Mutating a minibinder against ribosomal RNA large subunit methyltransferase H

The target is ribosomal RNA large subunit methyltransferase H from Acidobacteriota.

Target sequence: MKIQLLSVGKPKDVEAGRLHDRYAERVRQLGVPWDCRWVPEERLGSKYSDAHVRQREARSLLATLDARDRVIALHPAGTLRDTEQLARELPGWCRPRGVFVIGGPTGLHDDVLERSHLVWSLSPLTFPHELARVVLAEQLYRALSLQRGLPYHKA

Starting binder sequence: GLSIEELKKLSGKELFEMFEDSIEEFMKSLTSKERKEQYLKDIDFMISNYEKEAKNGDASDVSLFMLILLRYWREEVRKQ

Co-folded model of the target and the binder:
């Protein structure tokens, strides 16, 4: 069981990064490898539509993947999970490695969604990317704690 | 940056306003009564998940932030 968080854009917010790293480190302490990777955000210009930006970002995202990776696309149109559902399903999502994909401001191209083993919605709300990373990390830590019958460490 | 201690002091309205651009874009996508009703069910599903955490004494700062934001957002959607 291994986790990678794959994002469009380099994380820049120091406080969001600290919060994310807190939960990612707790996941690692449960014996689950967790690493983060990012691809460049495509900048919008007069020559680029949102659809063209999504397509270029998808090409970069897909190029990082191994054929055996299980890809979980984070997308508002995905299905919701409560903590119990996530705890039950998460081991199957992450073997040999679960790659959780967060798109850029223009969203994810259909090519990423088609490559994905499933499409997960963190909530009905659309988050800024750096907050989505924090919410994701907290939810994965909570689900793993529950799956293993461990007390949740909330601080 | 996002300080959890500072976020805990904010009302649902203040939290909503921090994410206004994302929310306004989504609100434009609520084009039918059926889509609105399904979206409210989805909001209620996630509120229930976070309320269970709070009842059990397991809520994190992130969970409390999400609960406040979802409750405020639910009321905004109901107004549509």
């Amino acid at each position: 069981m291994k986790i990678q968080l794959l994002s469009v854009g380099k994380p820049k917010d120091v406080e969001a990064g600290r919060l994310h790293d807190r939960y990612a480190e707790r996941v690692r302490q449960l014996g689950v490898p967790w690493d983060c990777r990012w691809v460049p955000e495509e900048r919008l210009g007069s020559k680029y539509s949102d659809a063209h930006v999504r397509q270029r970002e998808a090409r970069s995202l897909l190029a990082t993947l191994d054929a055996r990776d299980r890809v979980i696309a984070l997308h508002p149109a995905g299905t919701l999970r409560d903590t119990e559902q996530l705890a039950r399903e998460l081991p199957g999502w992450c073997r040999p490695r679960g790659v959780f994909v967060i798109g850029g401001p223009t969203g994810l191209h259909d090519d990423v969604l088609e490559r994905s083993h499933l499409v997960w919605s963190l909530s009905p709300l659309t988050f800024p990317h750096e907050l989505a990373r924090v919410v994701l990390a907290e939810q994965l830590y909570r689900a793993l704690s529950l799956q293993r019958g461990l007390p949740y460490h909330k601080a | 940056g996002l300080s959890i201690e500072e976020l805990k002091k904010l009302s649902g309205k203040e939290l909503f306003e921090m994410f206004e651009d994302s929310i306004e874009e989504f609100m434009k996508s609520l084009t039918s009564k059926e889509r609105k009703e399904q979206y409210l069910k989805d909001i209620d599903f996630m509120i229930s998940n976070y309320e269970k955490e709070a009842k059990n004494g397991d809520a994190s700062d992130v969970s409390l932030f999400m609960l406040i934001l979802l409750r405020y957002w639910r009321e905004e959607v109901r107004k549509q």

All structures and binding outcomes here are computed predictions, not measurements.

The binder's F19, in helix 2, rests against the target's P128 and L131. Is F19L predicted to strengthen or weaken the complex? Strengthen it, and this variant becomes the current lead. The leucine keeps those partners and also reaches the target's F127. A smaller, branched side chain probably fits this nonpolar patch more comfortably than a rigid ring.

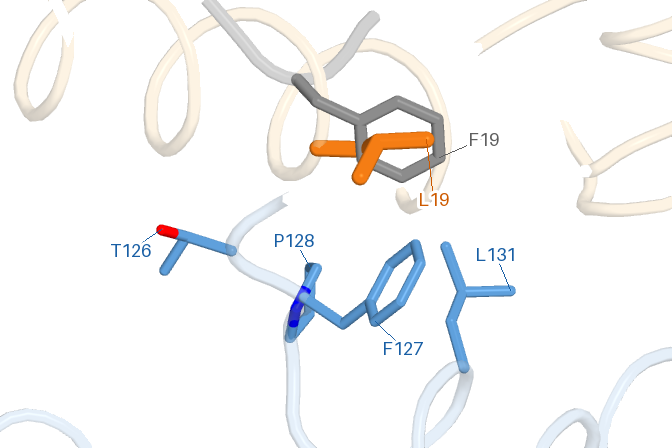
F19L beside the target's T126, F127, P128 and L131, with the old side chain gray, the new one orange and target residues blue. Dashes in these pictures mark polar contacts in a single prediction; the discussion ignores those that don't recur across predictions.

In binder helix 3, E53 hydrogen-bonds to the target's T83 and forms a salt bridge with R142, but also lies near the target's negative E138. Is predicted binding lower or higher after E53I? Higher, so the mutation joins the current lead. Isoleucine gives up the polar bonds but still lies against R142. Removing the repulsion with E138, and the cost of stripping water from a charge, may outweigh the lost salt bridge.

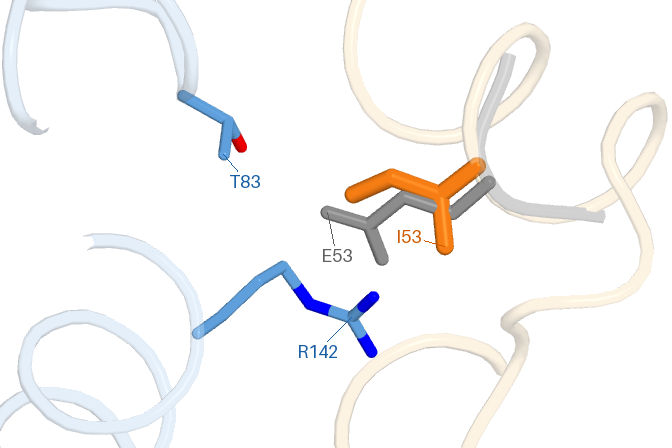
E53I with the target's T83 and R142.

The binder's loop residue S60 hydrogen-bonds to the target's E138 and touches Y152. S60T: keep or toss, binding-wise? Either; predicted binding is about the same, and the current lead stays as it is. Threonine preserves the hydroxyl and both contacts while adding one with the target's Y23. The binder's D61 also pairs with the target's R22 and Y23, yet these additions bring no clear gain.

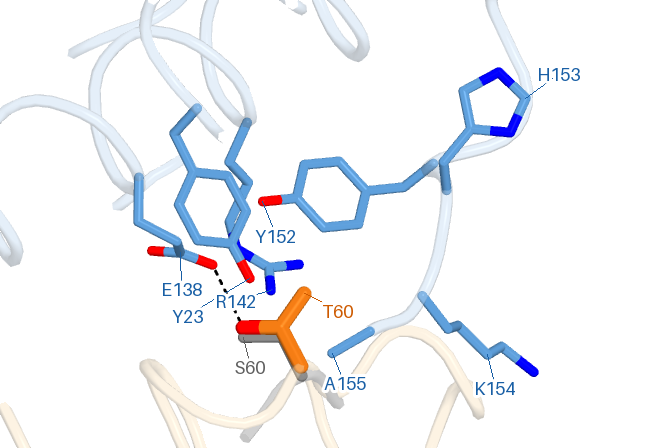
S60T among the target's Y23, E138, R142, Y152 and neighboring residues.

Y50, in binder helix 3, hydrogen-bonds to the target's Q139. Is Y50M likely to improve, impair or maintain binding? It is predicted to impair it severely and is set aside. Methionine only grazes Q139. It has neither tyrosine's hydroxyl nor the ring that positions it, which suggests that this site needs a polar group held firmly at the right distance.

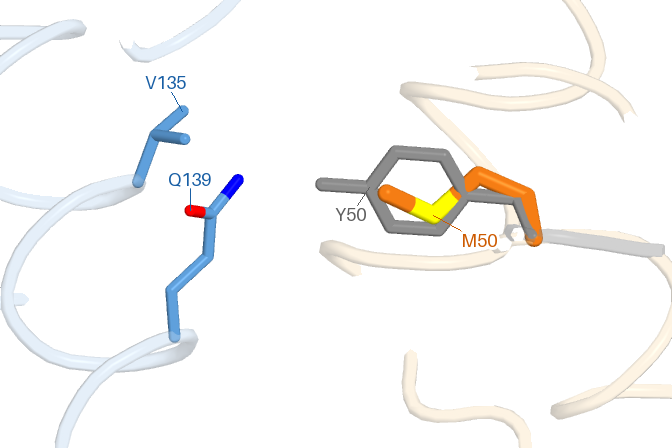
Y50M with the target's V135 and Q139.

The binder's S11, in helix 1, only brushes the target's E15 and L131, its S22 in helix 2 touches T126, and its Y50 bonds to Q139. Claim: S11D+S22L+Y50K binds better than the current lead. Agree or disagree? Disagree; predicted binding is much worse. D11 finds no lasting partner, L22 spreads over the target's T126, F127 and P128, and K50 hardly reaches Q139. Losing the tyrosine is a plausible cause, given Y50M, but the other mutations may contribute.

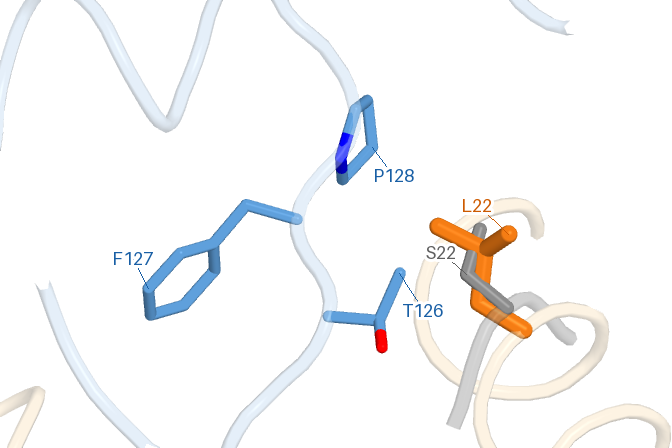
S22L with the target's T126, F127 and P128.

The binder's L15, in helix 2, contacts the target's D13 and L131. In helix 3, Y39 sits on the target's P124, and F45 covers L80, R81 and D82. Does L15F+Y39K+F45N strengthen or weaken the modelled complex? It weakens it greatly and is dropped. The binder adopts a different pose, in which none of the new side chains holds a steady contact. Replacing two aromatic rings with polar groups may undo the packing that sets the orientation, though no single mutation can be blamed.

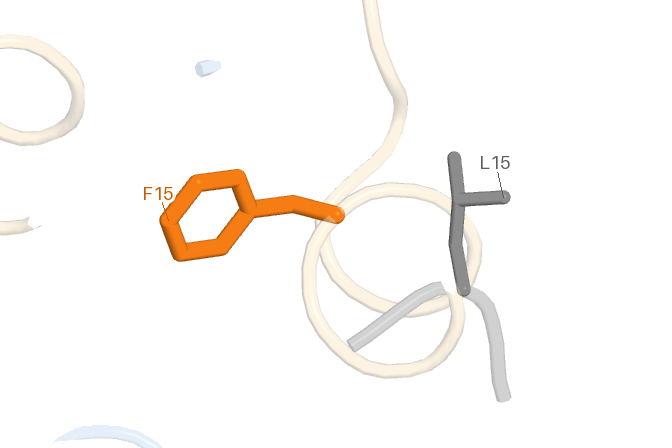
L15F, with the earlier binder laid onto the new pose and no target residue near enough to draw.

Binder residues L15 and F45 have those same contacts, while S63, in helix 4, sits just within reach of the target's E138 and R142. Is predicted binding lower or higher after L15E+F45Y+S63N? Much lower, so the current lead stands. N63 hydrogen-bonds to E138 and R142, and Y45 bonds to the target's D82 backbone while losing R81. However, E15 brings a negative charge close to the target's D13 and E130, and the binder's Y50 loses its bond to Q139. Repulsion and that lost bond could outweigh the new hydrogen bonds.

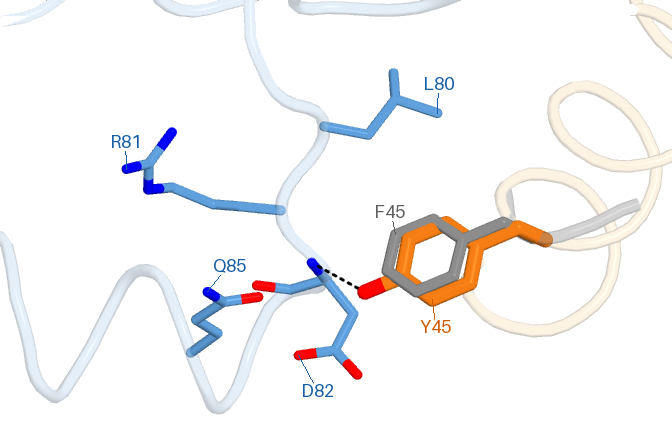
F45Y with the target's L80, R81, D82 and Q85.

L69, in binder helix 4, lies against the target's L125 and F127. L69D: keep or toss? Toss; predicted binding worsens. Aspartate scarcely touches either residue, and the binder's S22 and I23 lose their hold on the same target loop. A short, charged side chain is probably a poor match for this greasy surface.

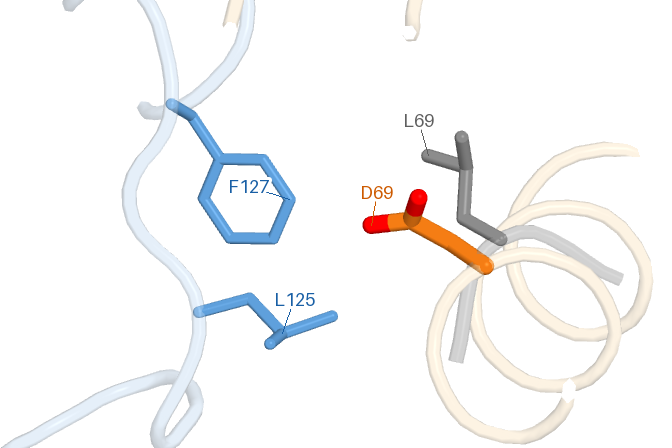
L69D with the target's L125 and F127.

The binder's I23, in helix 2, touches the target's L125. In helix 3, D42 meets the target's L80 and P124, and F45 spans L80 to D82. Is I23L+D42N+F45M likely to improve, impair or maintain binding? The prediction is that it impairs binding, and it is not carried forward. Each replacement keeps its predecessor's partners, and the binder's Y39 even gains a bond to the P124 backbone. The contacts do not explain the loss.

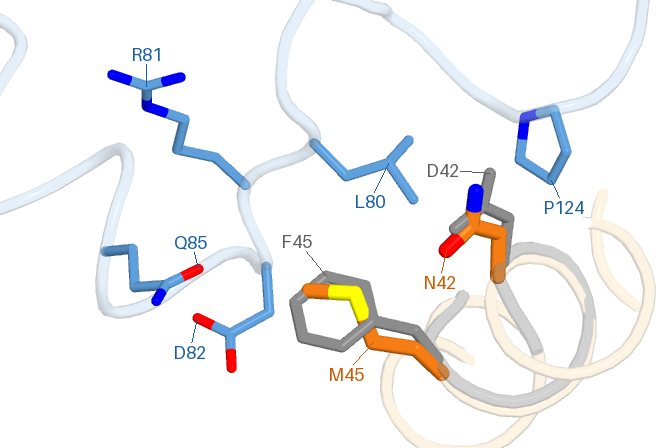
F45M and D42N with the target's L80, R81, D82, Q85 and P124.

Along with F45 on the target's L80 to D82, the binder uses M66 against F127 and V135, and L70 against P124 and L125, both from helix 4. Claim: F45R+M66F+L70M binds better than the current lead. Agree or disagree? Disagree; it is predicted to be far worse. No reliable pose emerges, so there are no new contacts to interpret. Adding a charge and reshaping two nonpolar side chains may be more than the interface can absorb at once.

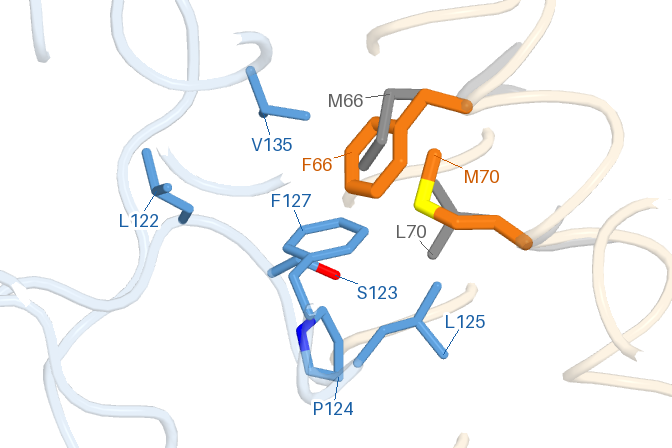
M66F and L70M with the target's L122 to L125, F127 and V135.

Does F45Q alone, replacing the binder's ring over the target's L80, R81 and D82, strengthen or weaken the predicted complex? It weakens it, and F45 stays. Glutamine retains only L80. This isolates position 45 and suggests that a broad, flat side chain covers this target loop better than a flexible polar one.

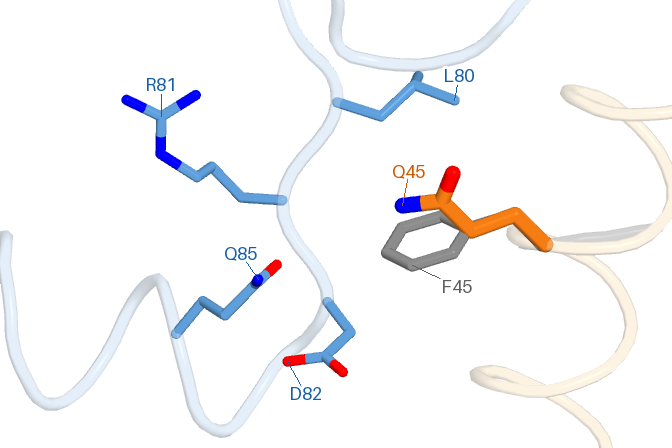
F45Q with the target's L80, R81, D82 and Q85.

V62, in binder helix 4, nestles against the target's Y23 and E138. Is predicted binding lower or higher after V62A? Lower, so the valine remains. Alanine touches only E138. The binder's S60 also loses its hydrogen bond to E138, and M66 loses the target's V135. Valine's branches seem to fill space and steady the neighboring contacts.

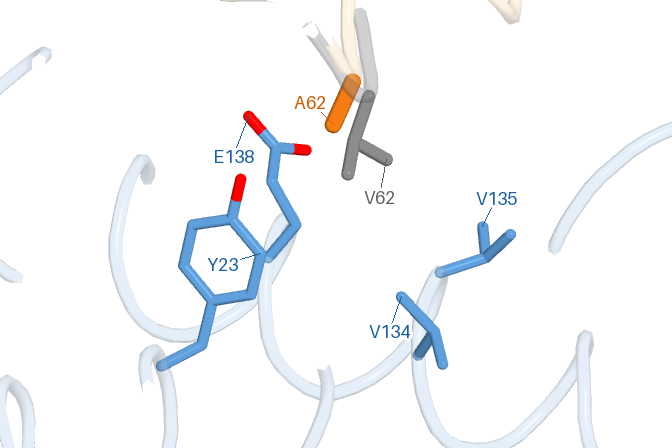
V62A with the target's Y23, V134, V135 and E138.

The binder's L69 still rests on the target's L125 and F127. L69F: keep or toss? Toss; the modelled binding is worse. Phenylalanine reaches the same residues, but binder helix 2 loses contacts with the target's D13, T126 and P128, and the binder's E14 comes near the like-charged D13. The larger ring may nudge that helix out of place. Together with L69D, this suggests that both size and nonpolar character matter here.

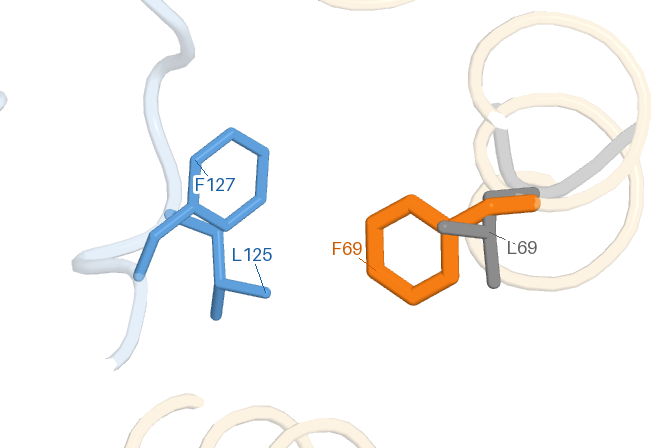
L69F with the target's L125 and F127.

The binder's loop residue D58 hydrogen-bonds through its backbone to the target's R142. Is D58Y likely to improve, impair or maintain binding? It is predicted to maintain it, and the current lead is unchanged. The backbone bond survives and the ring adds contact with the target's Y152. A bond made by the main chain plausibly leaves the side chain some freedom.

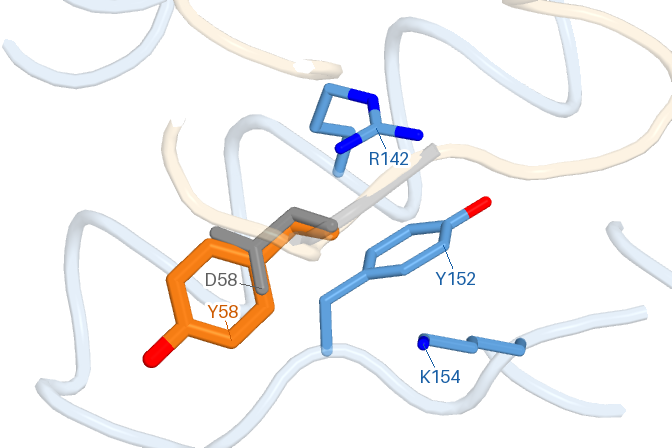
D58Y with the target's R142, Y152 and K154.

The binder's S11 skims the target's E15 and L131, S22 touches T126, and S60 engages E138 and Y152. Claim: S11I+S22N+S60T binds better than the current lead. Agree or disagree? Agree; predicted binding improves, and all three mutations are carried forward. I11 settles on the target's L131, which the binder's L15 now leaves, and N22 stays on T126. T60 again adds the target's Y23, with the binder's D61 bonding to R22 and Y23. Since S60T alone changed little, the gain probably involves the other mutations or the combination. Nonpolar packing by I11 is an attractive explanation, but it is not tested separately.

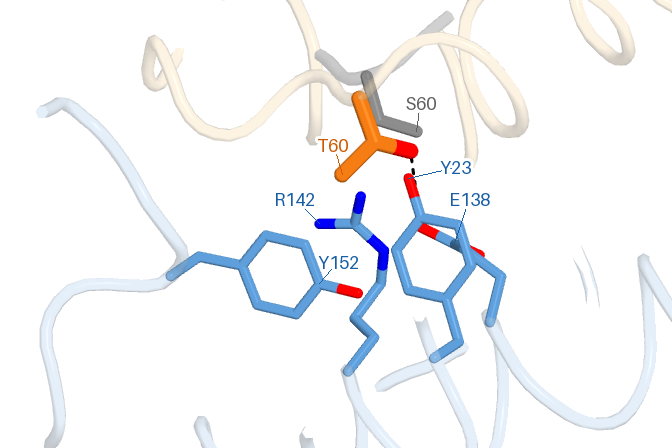
S60T with the target's Y23, E138, R142 and Y152.

In this new lead, the binder's L69 contacts only the target's L125. Does L69F now strengthen or weaken the predicted complex? It weakens it, so leucine is retained. The ring adds the target's F127, but the binder's L15 loses P128, I43 loses P124, and E14 again approaches D13. As before, the extra bulk appears to disturb the surrounding fit.

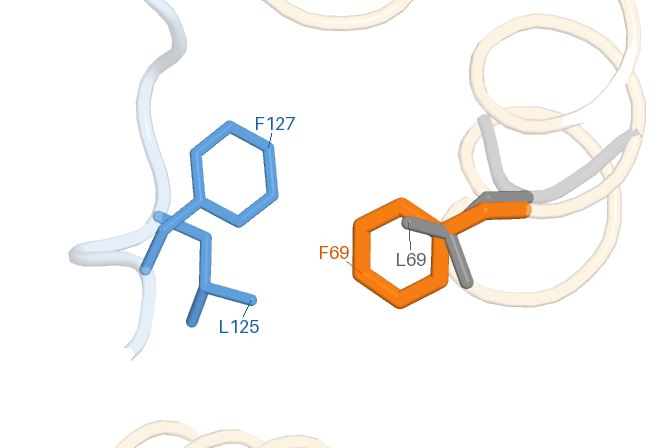
L69F in this background, with the target's L125 and F127.

The best design overall is F19L+E53I+S11I+S22N+S60T. It is predicted to bind far better than the starting binder, with a confidently modelled interface.

Final binder sequence: GLSIEELKKLIGKELFEMLEDNIEEFMKSLTSKERKEQYLKDIDFMISNYEKIAKNGDATDVSLFMLILLRYWREEVRKQ

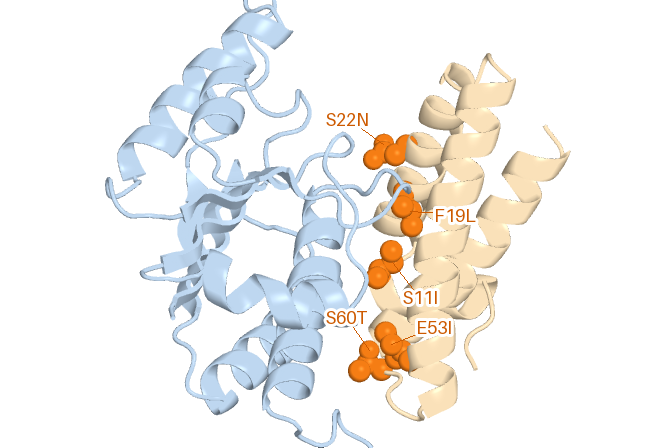
The whole final complex, with the target pale blue, the binder pale orange and the side chains that differ from the start as orange spheres.

The predictions favor well-fitted nonpolar side chains along the target's P124 to P128 loop and the adjoining L131 and V135. On the binder, leucine does better than phenylalanine at both 19 and 69, while I11, I23, M66 and L70 supply further packing. Elsewhere they favor phenylalanine at binder position 45 over the target's L80 to D82, valine at 62 against Y23 and E138, and isoleucine rather than glutamate at 53 beside R142.

Among polar contacts, the binder's Y50 bonding to the target's Q139 has the strongest support. Serine and threonine both serve at binder position 60, facing E138, and position 58 accepts aspartate or tyrosine. The predictions argue against replacing Y50 or F45, shrinking V62, and putting charge or extra bulk at 69. They also suggest keeping acidic side chains at binder positions 15 and 53 away from the target's D13, E130 and E138. Extra contacts alone do not ensure better predicted binding, especially when existing ones are lost in exchange.